Student: A glutamate stands out on one strand of this target, a Rhodothermales thioesterase, just after a run of hydrophobic residues. How does the 66-residue minibinder meet it?

The target is: MPEPLYTARLAVRWSDMDELGHVNNAVYQTYFEQARIELFERWAGDGEAWPGAPETGPVLVAVEAQFKKPVVYPATVVVRLTAGEAGRTSLPLDCELTIEGDEGTVYATARTVLVWIDRATGRAVRLPDAIRQRLASG

The starting binder is: SDDDEIRMVLRPKIKGGVVKFEPIKSPAKKSDRPLEYDDDDDELEDINFLELAERFQEIFRQFFNQ

Structure prediction before any mutation:
């Protein structure tokens, strides 16, 4: 994995597990979502939840995930984010999930595609300049 | 092991302004094709991505809760 743009550390809650005794696959997506929210908050200006807020913002339009090893409570997941090649309106984000204390083992991966939209019309808009500047500087 | 590894894909296919989703759940094998999305396609100019994203979320919840 290339040098990450951001690394999130998120505690697994006991309630994240299903009746099979491991984190439900749907819950992994909430870890990926939390990580990208934190990244976008860091890229946004003071008081903005994401670049372009509130008039424009990202929506998730595609995901490819691989679930490789079950996560069990207690644990702290480590989500590392890298960007794929940005398009005019789209940002692919690659996610790698490992566990504190076992960071050499990949538990799950995902590629997510986010599109920036005008939130009033739903039409795609050009990625905010702030994002392009961050991707250029690393 | 590879036998326990699950690959799940949810992405739109857009043709003639019509959006379709084709969820894929499979054992992960040597499928290394990256998820691709071409946002320069002229067919995308008329797409309401808010509506697309809402449809995505509805399918996403059902798909990943399996």
């Amino acid at each position: 994995m290339p040098e990450p743009l951001y690394t999130a550390r998120l505690a697994v809650r006991w309630s994240d597990m299903d009746e099979l005794g491991h984190v439900n696959n749907a819950v992994y997506q909430t870890y990926f979502e939390q990580a990208r929210i934190e990244l976008f908050e860091r890229w946004a200006g003071d008081g903005e939840a994401w670049p372009g807020a509130p008039e424009t913002g990202p929506v998730l339009v595609a995901v490819e995930a691989q679930f490789k090893k079950p996560v069990v409570y207690p644990a702290t997941v480590v989500v590392r984010l890298t960007a794929g090649e940005a398009g005019r309106t789209s940002l692919p984000l690659d996610c790698e999930l490992t566990i504190e204390g076992d960071e050499g083992t990949v538990y799950a991966t995902a590629r997510t595609v986010l599109v920036w939209i005008d939130r009033a019309t739903g039409r795609a808009v050009r990625l905010p300049d702030a994002i392009r500047q961050r991707l250029a500087s690393g | 092991s590879d036998d326990d590894e699950i690959r799940m894909v949810l992405r739109p296919k857009i043709k003639g302004g019509v959006v379709k989703f084709e969820p894929i759940k499979s054992p992960a094998k040597k499928s290394d094709r990256p998820l691709e999305y071409d946002d320069d396609d002229d067919e995308l100019e008329d797409i309401n991505f808010l509506e697309l994203a809402e449809r995505f979320q509805e399918i996403f919840r059902q798909f990943f809760n399996q």

Tutor: That is target E64, which forms a salt bridge with binder R7. The binder strand carrying R7 pairs with the backbone of target V63, A65 and F67. Binder loop residues L35, Y37 and D39 reach across neighbouring strands, while a helix lays F49 and F56 on hydrophobic surface. Every structure and binding outcome here is computed, and none is measured.

Student: What is the verdict on L10I with L50I, written L10→I and L50→I: tighter, looser or the same binding?

Tutor: Looser, by prediction, so the start remains the working design. On the binder strand, I10 keeps its backbone bond to target V63 and adds packing there. On the helix, I50 touches target G122 as well as I117. Binder F64, however, loses its backbone bond to target A26. Neither mutation can be singled out.

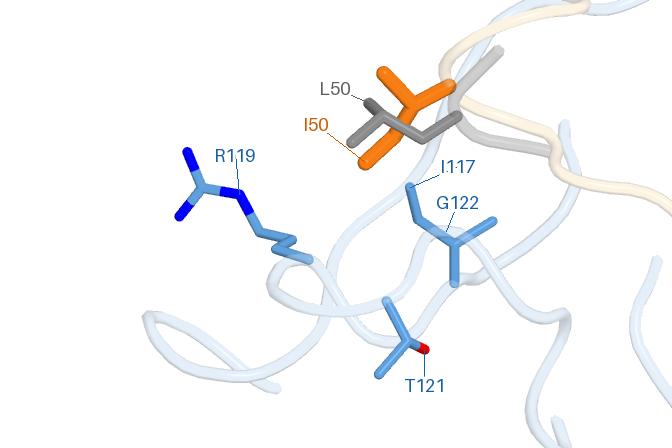
L50→I, with the old side chain gray, the new one orange, and target I117, R119, T121 and G122 blue. Each close-up shows one of several predicted models, with close polar atoms joined by dashes; a bond that most other predictions lack is treated as absent in the text.

Student: Does L10→I alone improve recognition of the target?

Tutor: No, predicted recognition worsens. Isoleucine again rests against target V63, and binder F64 again loses its bond to target A26. Branching close to the backbone generally suits a strand, but here it may shift how the helix sits.

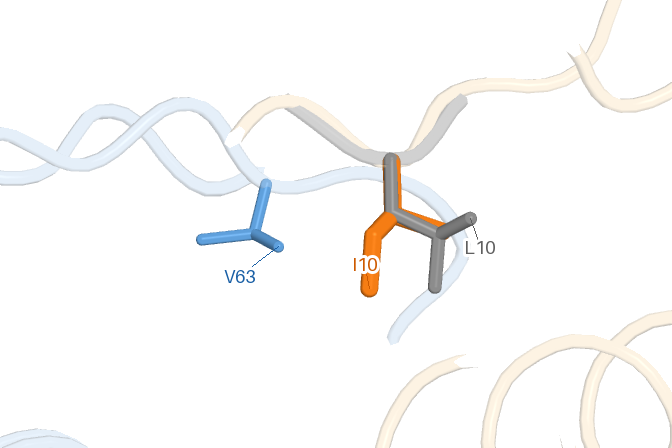
L10→I beside target V63.

Student: In what direction, if any, would R7→D with L50→I move binding?

Tutor: Sharply downward in the prediction, with no reliable bound arrangement. Binder R7 normally pairs with target E64 and lies against Q66. Aspartate would bring negative charge toward that glutamate, a plausible cause, though this pair does not isolate it.

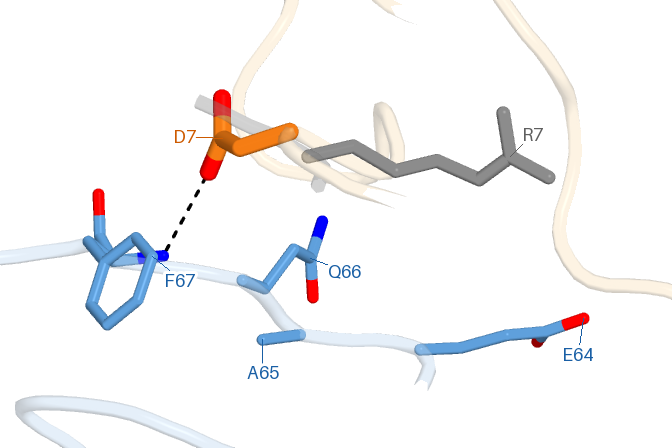
R7→D beside target E64, A65, Q66 and F67.

Student: What is your best estimate for R7→D with I59→N: does it strengthen, weaken or preserve binding?

Tutor: It weakens it greatly, by this prediction, and again the binder cannot be placed with confidence. Its helix residue I59 has no consistent target contact to lose. Suspicion falls on the shared charge reversal, although asparagine could also unsettle the helix.

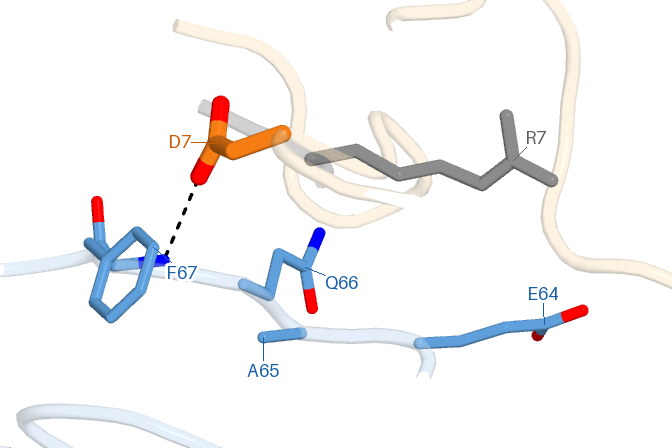
R7→D with target residues E64 through F67.

Student: Would the binder do better or worse after R11→K and A28→L?

Tutor: Better, as modelled, and both loop mutations enter the working design. K11, like the arginine, only grazes target V61 and A62. L28 settles against target Q66, which alanine hardly reaches, and binder L50 gains contact with target G122. Leucine's extra reach is a tempting explanation, but the mutations are not separated.

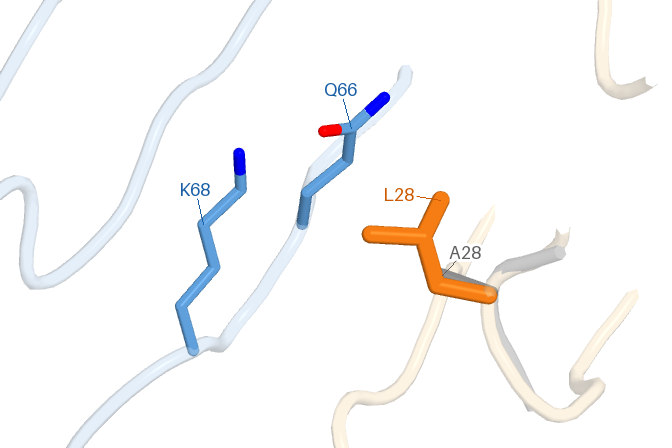
A28→L beside target Q66 and K68.

Student: Is binding tighter, looser or the same with Y37→H and F49→M?

Tutor: About the same is predicted, so neither is kept. Binder Y37 covers target V61, S90, V113 and V115, whereas histidine retains only V113. M49 preserves the phenylalanine's contacts with target V61, V115, I117 and A124, suggesting that a flexible hydrophobic chain can serve there. Binder D39 loses its bonds to target T89, while binder L50 gains a backbone bond to target G122, perhaps compensating.

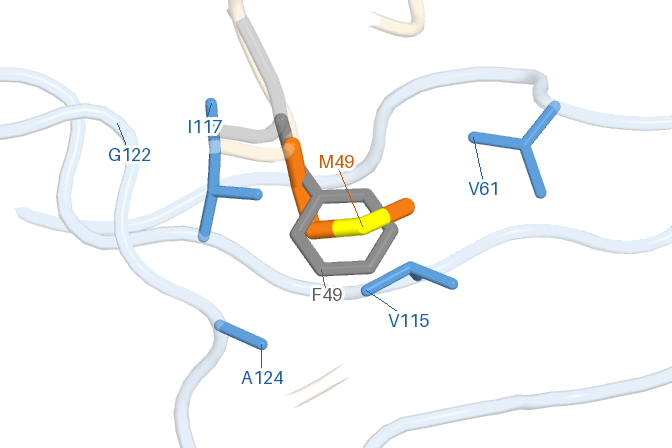
F49→M among target V61, V115, I117, G122 and A124.

Student: Do E5→Y and L28→Q confer improved recognition?

Tutor: No, computed recognition is far worse, and no dependable complex emerges. In the working design, these loop residues touch target K68 and Q66 respectively. Removing a negative charge near the lysine could hurt, as could making position 28 polar.

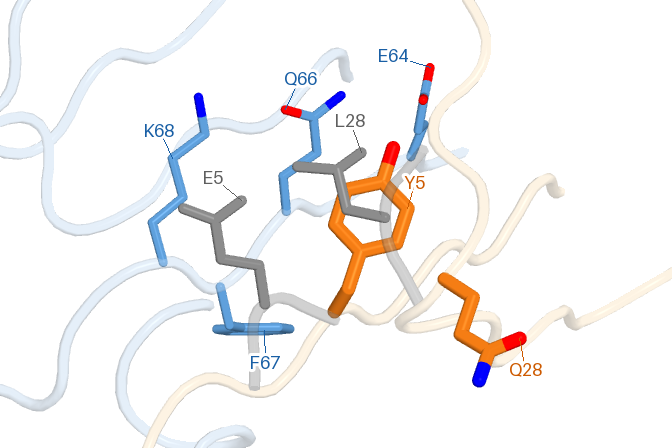
E5→Y and L28→Q, overlaid on the earlier design's pose, with target E64, Q66, F67 and K68.

Student: Which way, if any, does R7→G move binding?

Tutor: Steeply downward, by prediction, leaving the binder's placement uncertain. This time position 7 is isolated. Glycine cannot make the salt bridge to target E64, and its flexibility may also loosen the binder strand.

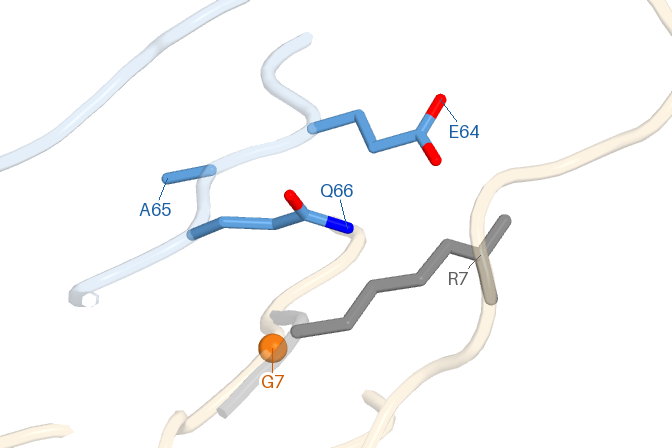
R7→G beside target E64, A65 and Q66.

Student: Would you estimate that R7→Q strengthens, weakens or preserves binding?

Tutor: It greatly weakens predicted binding, again without a trustworthy complex. Glutamine is fairly long, polar and comfortable in a strand, so flexibility alone is an unlikely explanation at this position. Arginine's positive charge and reach toward target E64 appear to matter.

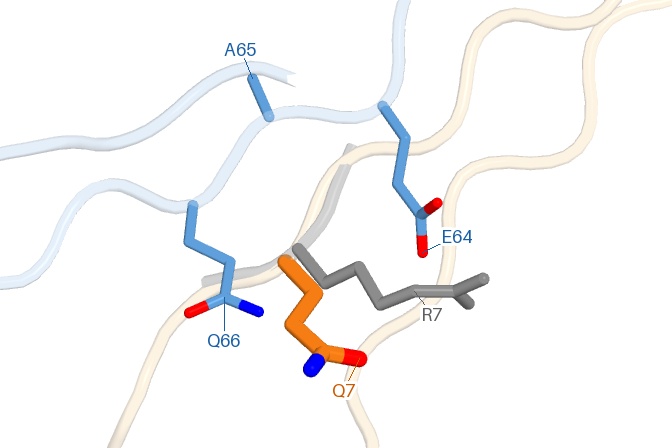
R7→Q beside target E64, A65 and Q66.

Student: Would it bind better or worse after L50→I alone?

Tutor: Better, according to the prediction, and I50 joins the working design. This helix position keeps target I117 and G122 and now touches R119 too. The differently branched chain may fit that edge of the hydrophobic patch more closely. Its earlier pairings probably suffer from their other mutations, although the background also differs.

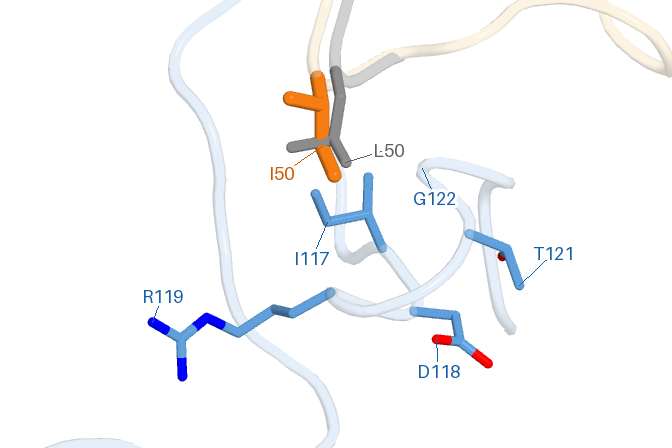
L50→I among target I117, D118, R119, T121 and G122.

Student: Your verdict on L35→K: tighter, looser or the same?

Tutor: Much looser, as computed. In the binder loop, L35 nestles against target A62, V63, E64 and R111. Lysine keeps only a backbone bond to R111, and binder Y37 lets go of target V61, S90 and V115. The leucine seems to anchor this loop, on a surface where target R111 may repel another positive charge.

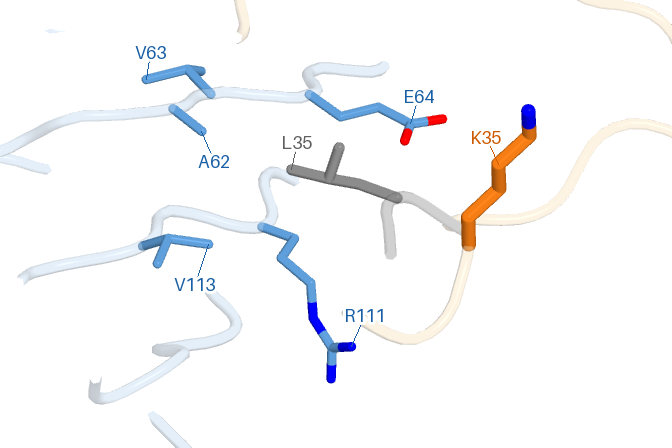
L35→K among target A62, V63, E64, R111 and V113.

Student: Does D4→S with F56→N improve recognition?

Tutor: No, expected recognition falls greatly, with no convincing bound structure. Binder loop residue D4 merely brushes target F67, but F56 extends from the helix over target L60, V61, A62 and V63. Replacing that broad ring with a small amide is the likelier cause, though it is not isolated.

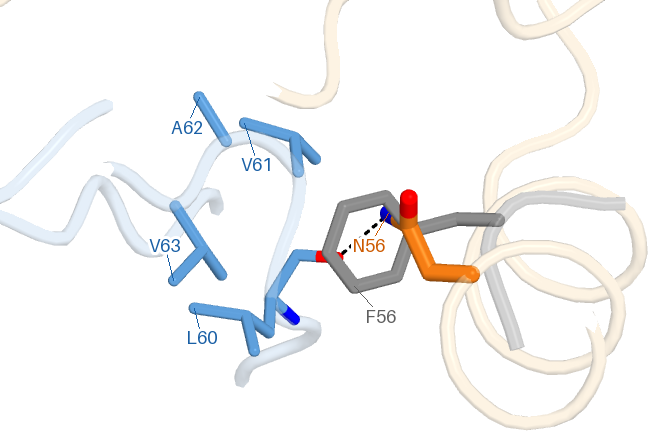
F56→N beside target L60, V61, A62 and V63.

Student: In what direction, if any, do E45→K and F49→R take binding?

Tutor: Far downward, as modelled. Binder loop position 45 loses its backbone bond to target R123. R49 keeps target I117, A124 and the backbone bond to G122, but loses V61 and V115. Methionine retains those valines, so this patch probably prefers a nonpolar partner, although either mutation could contribute.

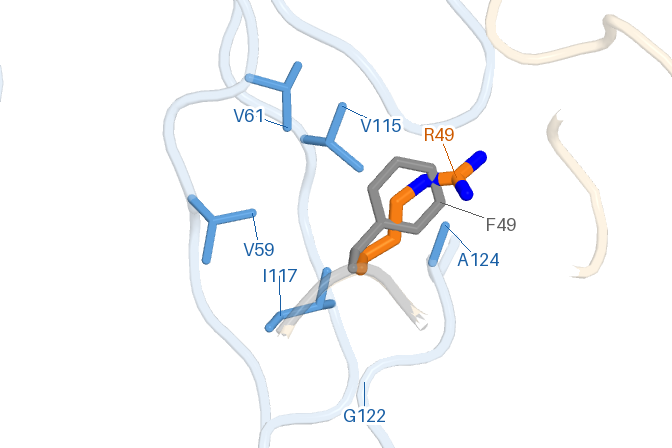
F49→R among target V59, V61, V115, I117, G122 and A124.

Student: What is your estimate for N48→S: stronger, weaker or preserved binding?

Tutor: Roughly preserved, by this prediction, and the working design keeps N48. This loop residue just before the helix skims target T121 and G122, and serine skims only G122. Neither small polar side chain seems to contribute much.

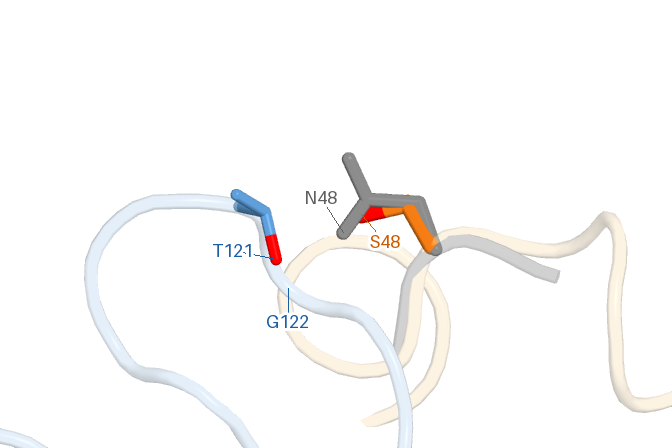
N48→S beside target T121 and G122.

Student: Better or worse after L28→N and I50→K?

Tutor: Much worse, the prediction says, and the docking is too uncertain to read new contacts. Binder L28 ordinarily rests on target Q66, and binder I50 on target I117, R119 and G122. Both mutations replace hydrophobic side chains with polar ones, so lost packing at either site could be responsible.

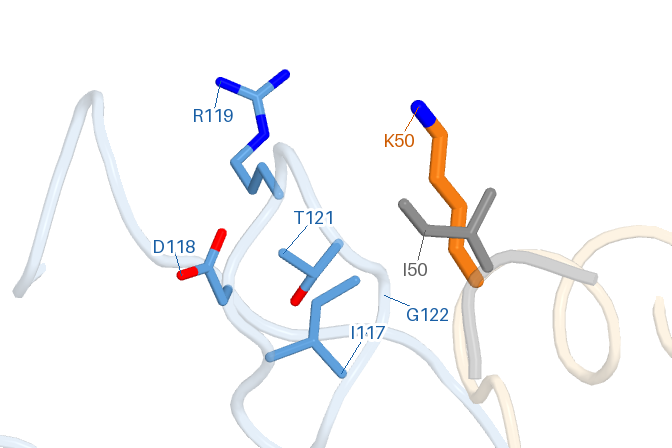
I50→K among target I117, D118, R119, T121 and G122.

Student: Tighter, looser or the same with I6→Y and L10→I?

Tutor: Tighter, by prediction, and both enter the working design. The binder strand keeps its backbone bonds to target F67 and V63. Y6 adds packing against target F67 and N25 and a hydrogen bond to N25, as suits a ring tipped with a hydroxyl. Binder D4 now bonds to target H22 and N25, though binder F64 loses its bond to target A26 and contact with Q29 and A65. Since L10→I alone fares worse in an earlier background, tyrosine is the likelier contributor, but it is never tried alone.

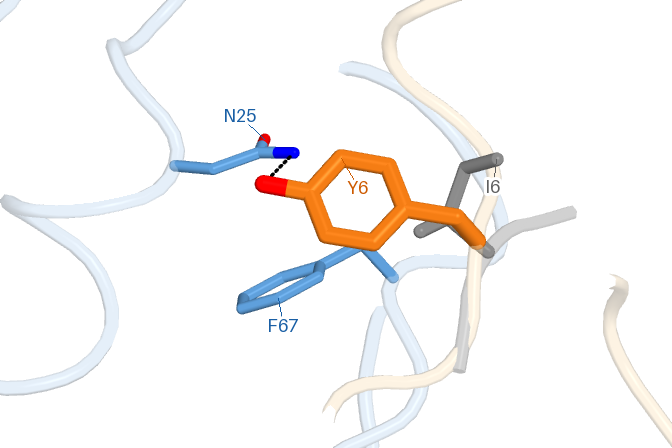
I6→Y beside target N25 and F67.

Student: Do R7→D and V9→M confer improved recognition?

Tutor: No, predicted recognition is far poorer, without a credible binding arrangement. Both binder strand positions normally meet target E64, R7 through charge and V9 through packing. Methionine's part is unknown, but the result matches every other replacement of R7.

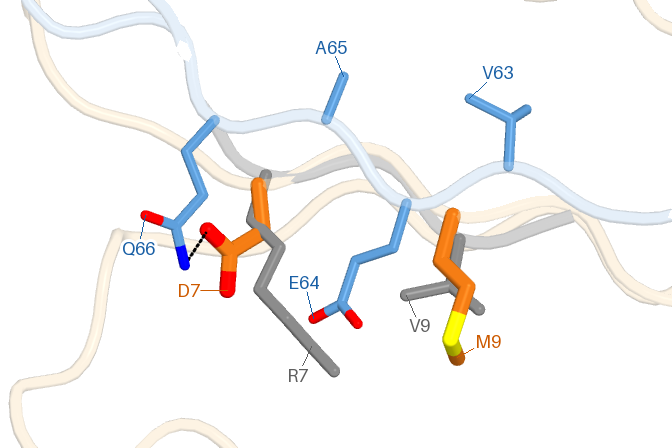
R7→D and V9→M beside target V63, E64, A65 and Q66.

Student: Where, if anywhere, would D39→L with F60→E move binding?

Tutor: Downward, as computed. Binder D39 hydrogen-bonds to the backbone of target R88, T89 and S90 and to the latter two side chains. Leucine cannot imitate that and touches target V113 instead. On the helix, E60 still meets target Q29, while binder D4 loses target H22 and N25. The missing polar network plausibly matters, but the glutamate may cost something too.

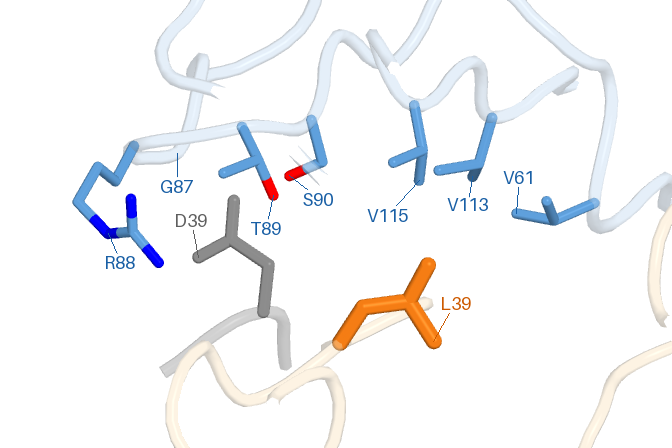
D39→L with target V61, G87, R88, T89, S90, V113 and V115.

Student: Would it bind better or worse after L35→K and I47→Y?

Tutor: Far worse, as predicted. K35 makes no lasting contact, giving up leucine's hold on target A62, E64 and R111, and binder D4 loses target H22 and N25. Binder loop position 47 only grazes target G122 and R123 with either side chain. The result echoes L35→K alone, which points to the lysine.

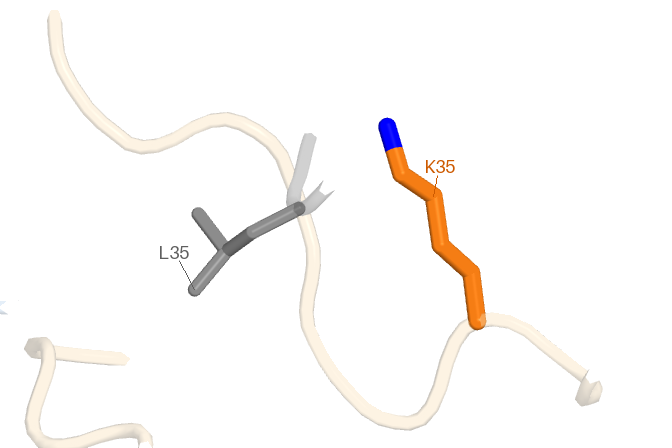
L35→K, with the old binder overlaid on the new pose.

Student: Which design comes out best overall?

Tutor: The one carrying I6→Y, L10→I, R11→K, A28→L and L50→I. It is predicted to bind far better than the start, with a confidently modelled interface.

Its sequence is: SDDDEYRMVIKPKIKGGVVKFEPIKSPLKKSDRPLEYDDDDDELEDINFIELAERFQEIFRQFFNQ

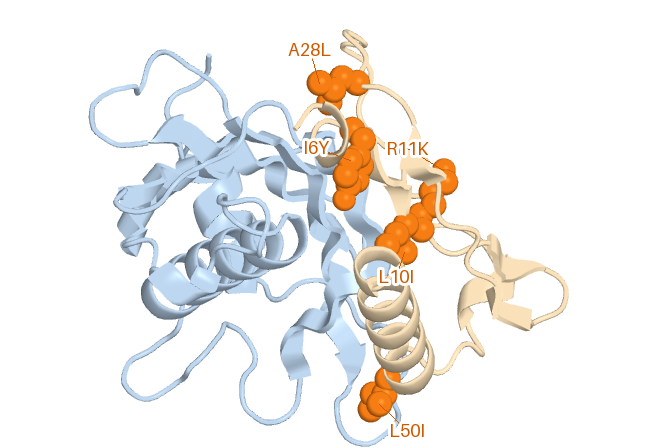
The whole final complex, with the target pale blue, the binder pale orange and side chains that differ from the start as orange spheres.

Student: So what does this target want from a binder?

Tutor: The predictions favor a strand whose positions 6, 8 and 10 pair with the target backbone, with arginine at 7 facing target E64. They favor hydrophobic cover nearby: leucine at binder 35, a large nonpolar residue at 49, isoleucine at 50 and probably an aromatic ring at 56. Around the edges, binder Y6 appears to suit target N25 and F67, binder L28 suits target Q66, and binder D39 suits target R88 through S90, although that evidence comes from paired mutations.

Binder position 48 tolerates serine, and H37 with M49 is about neutral. The predictions argue against replacing R7, even with glutamine, against putting charged or small polar residues at the hydrophobic anchors, and against trading D39's hydrogen bonds for nonpolar contact.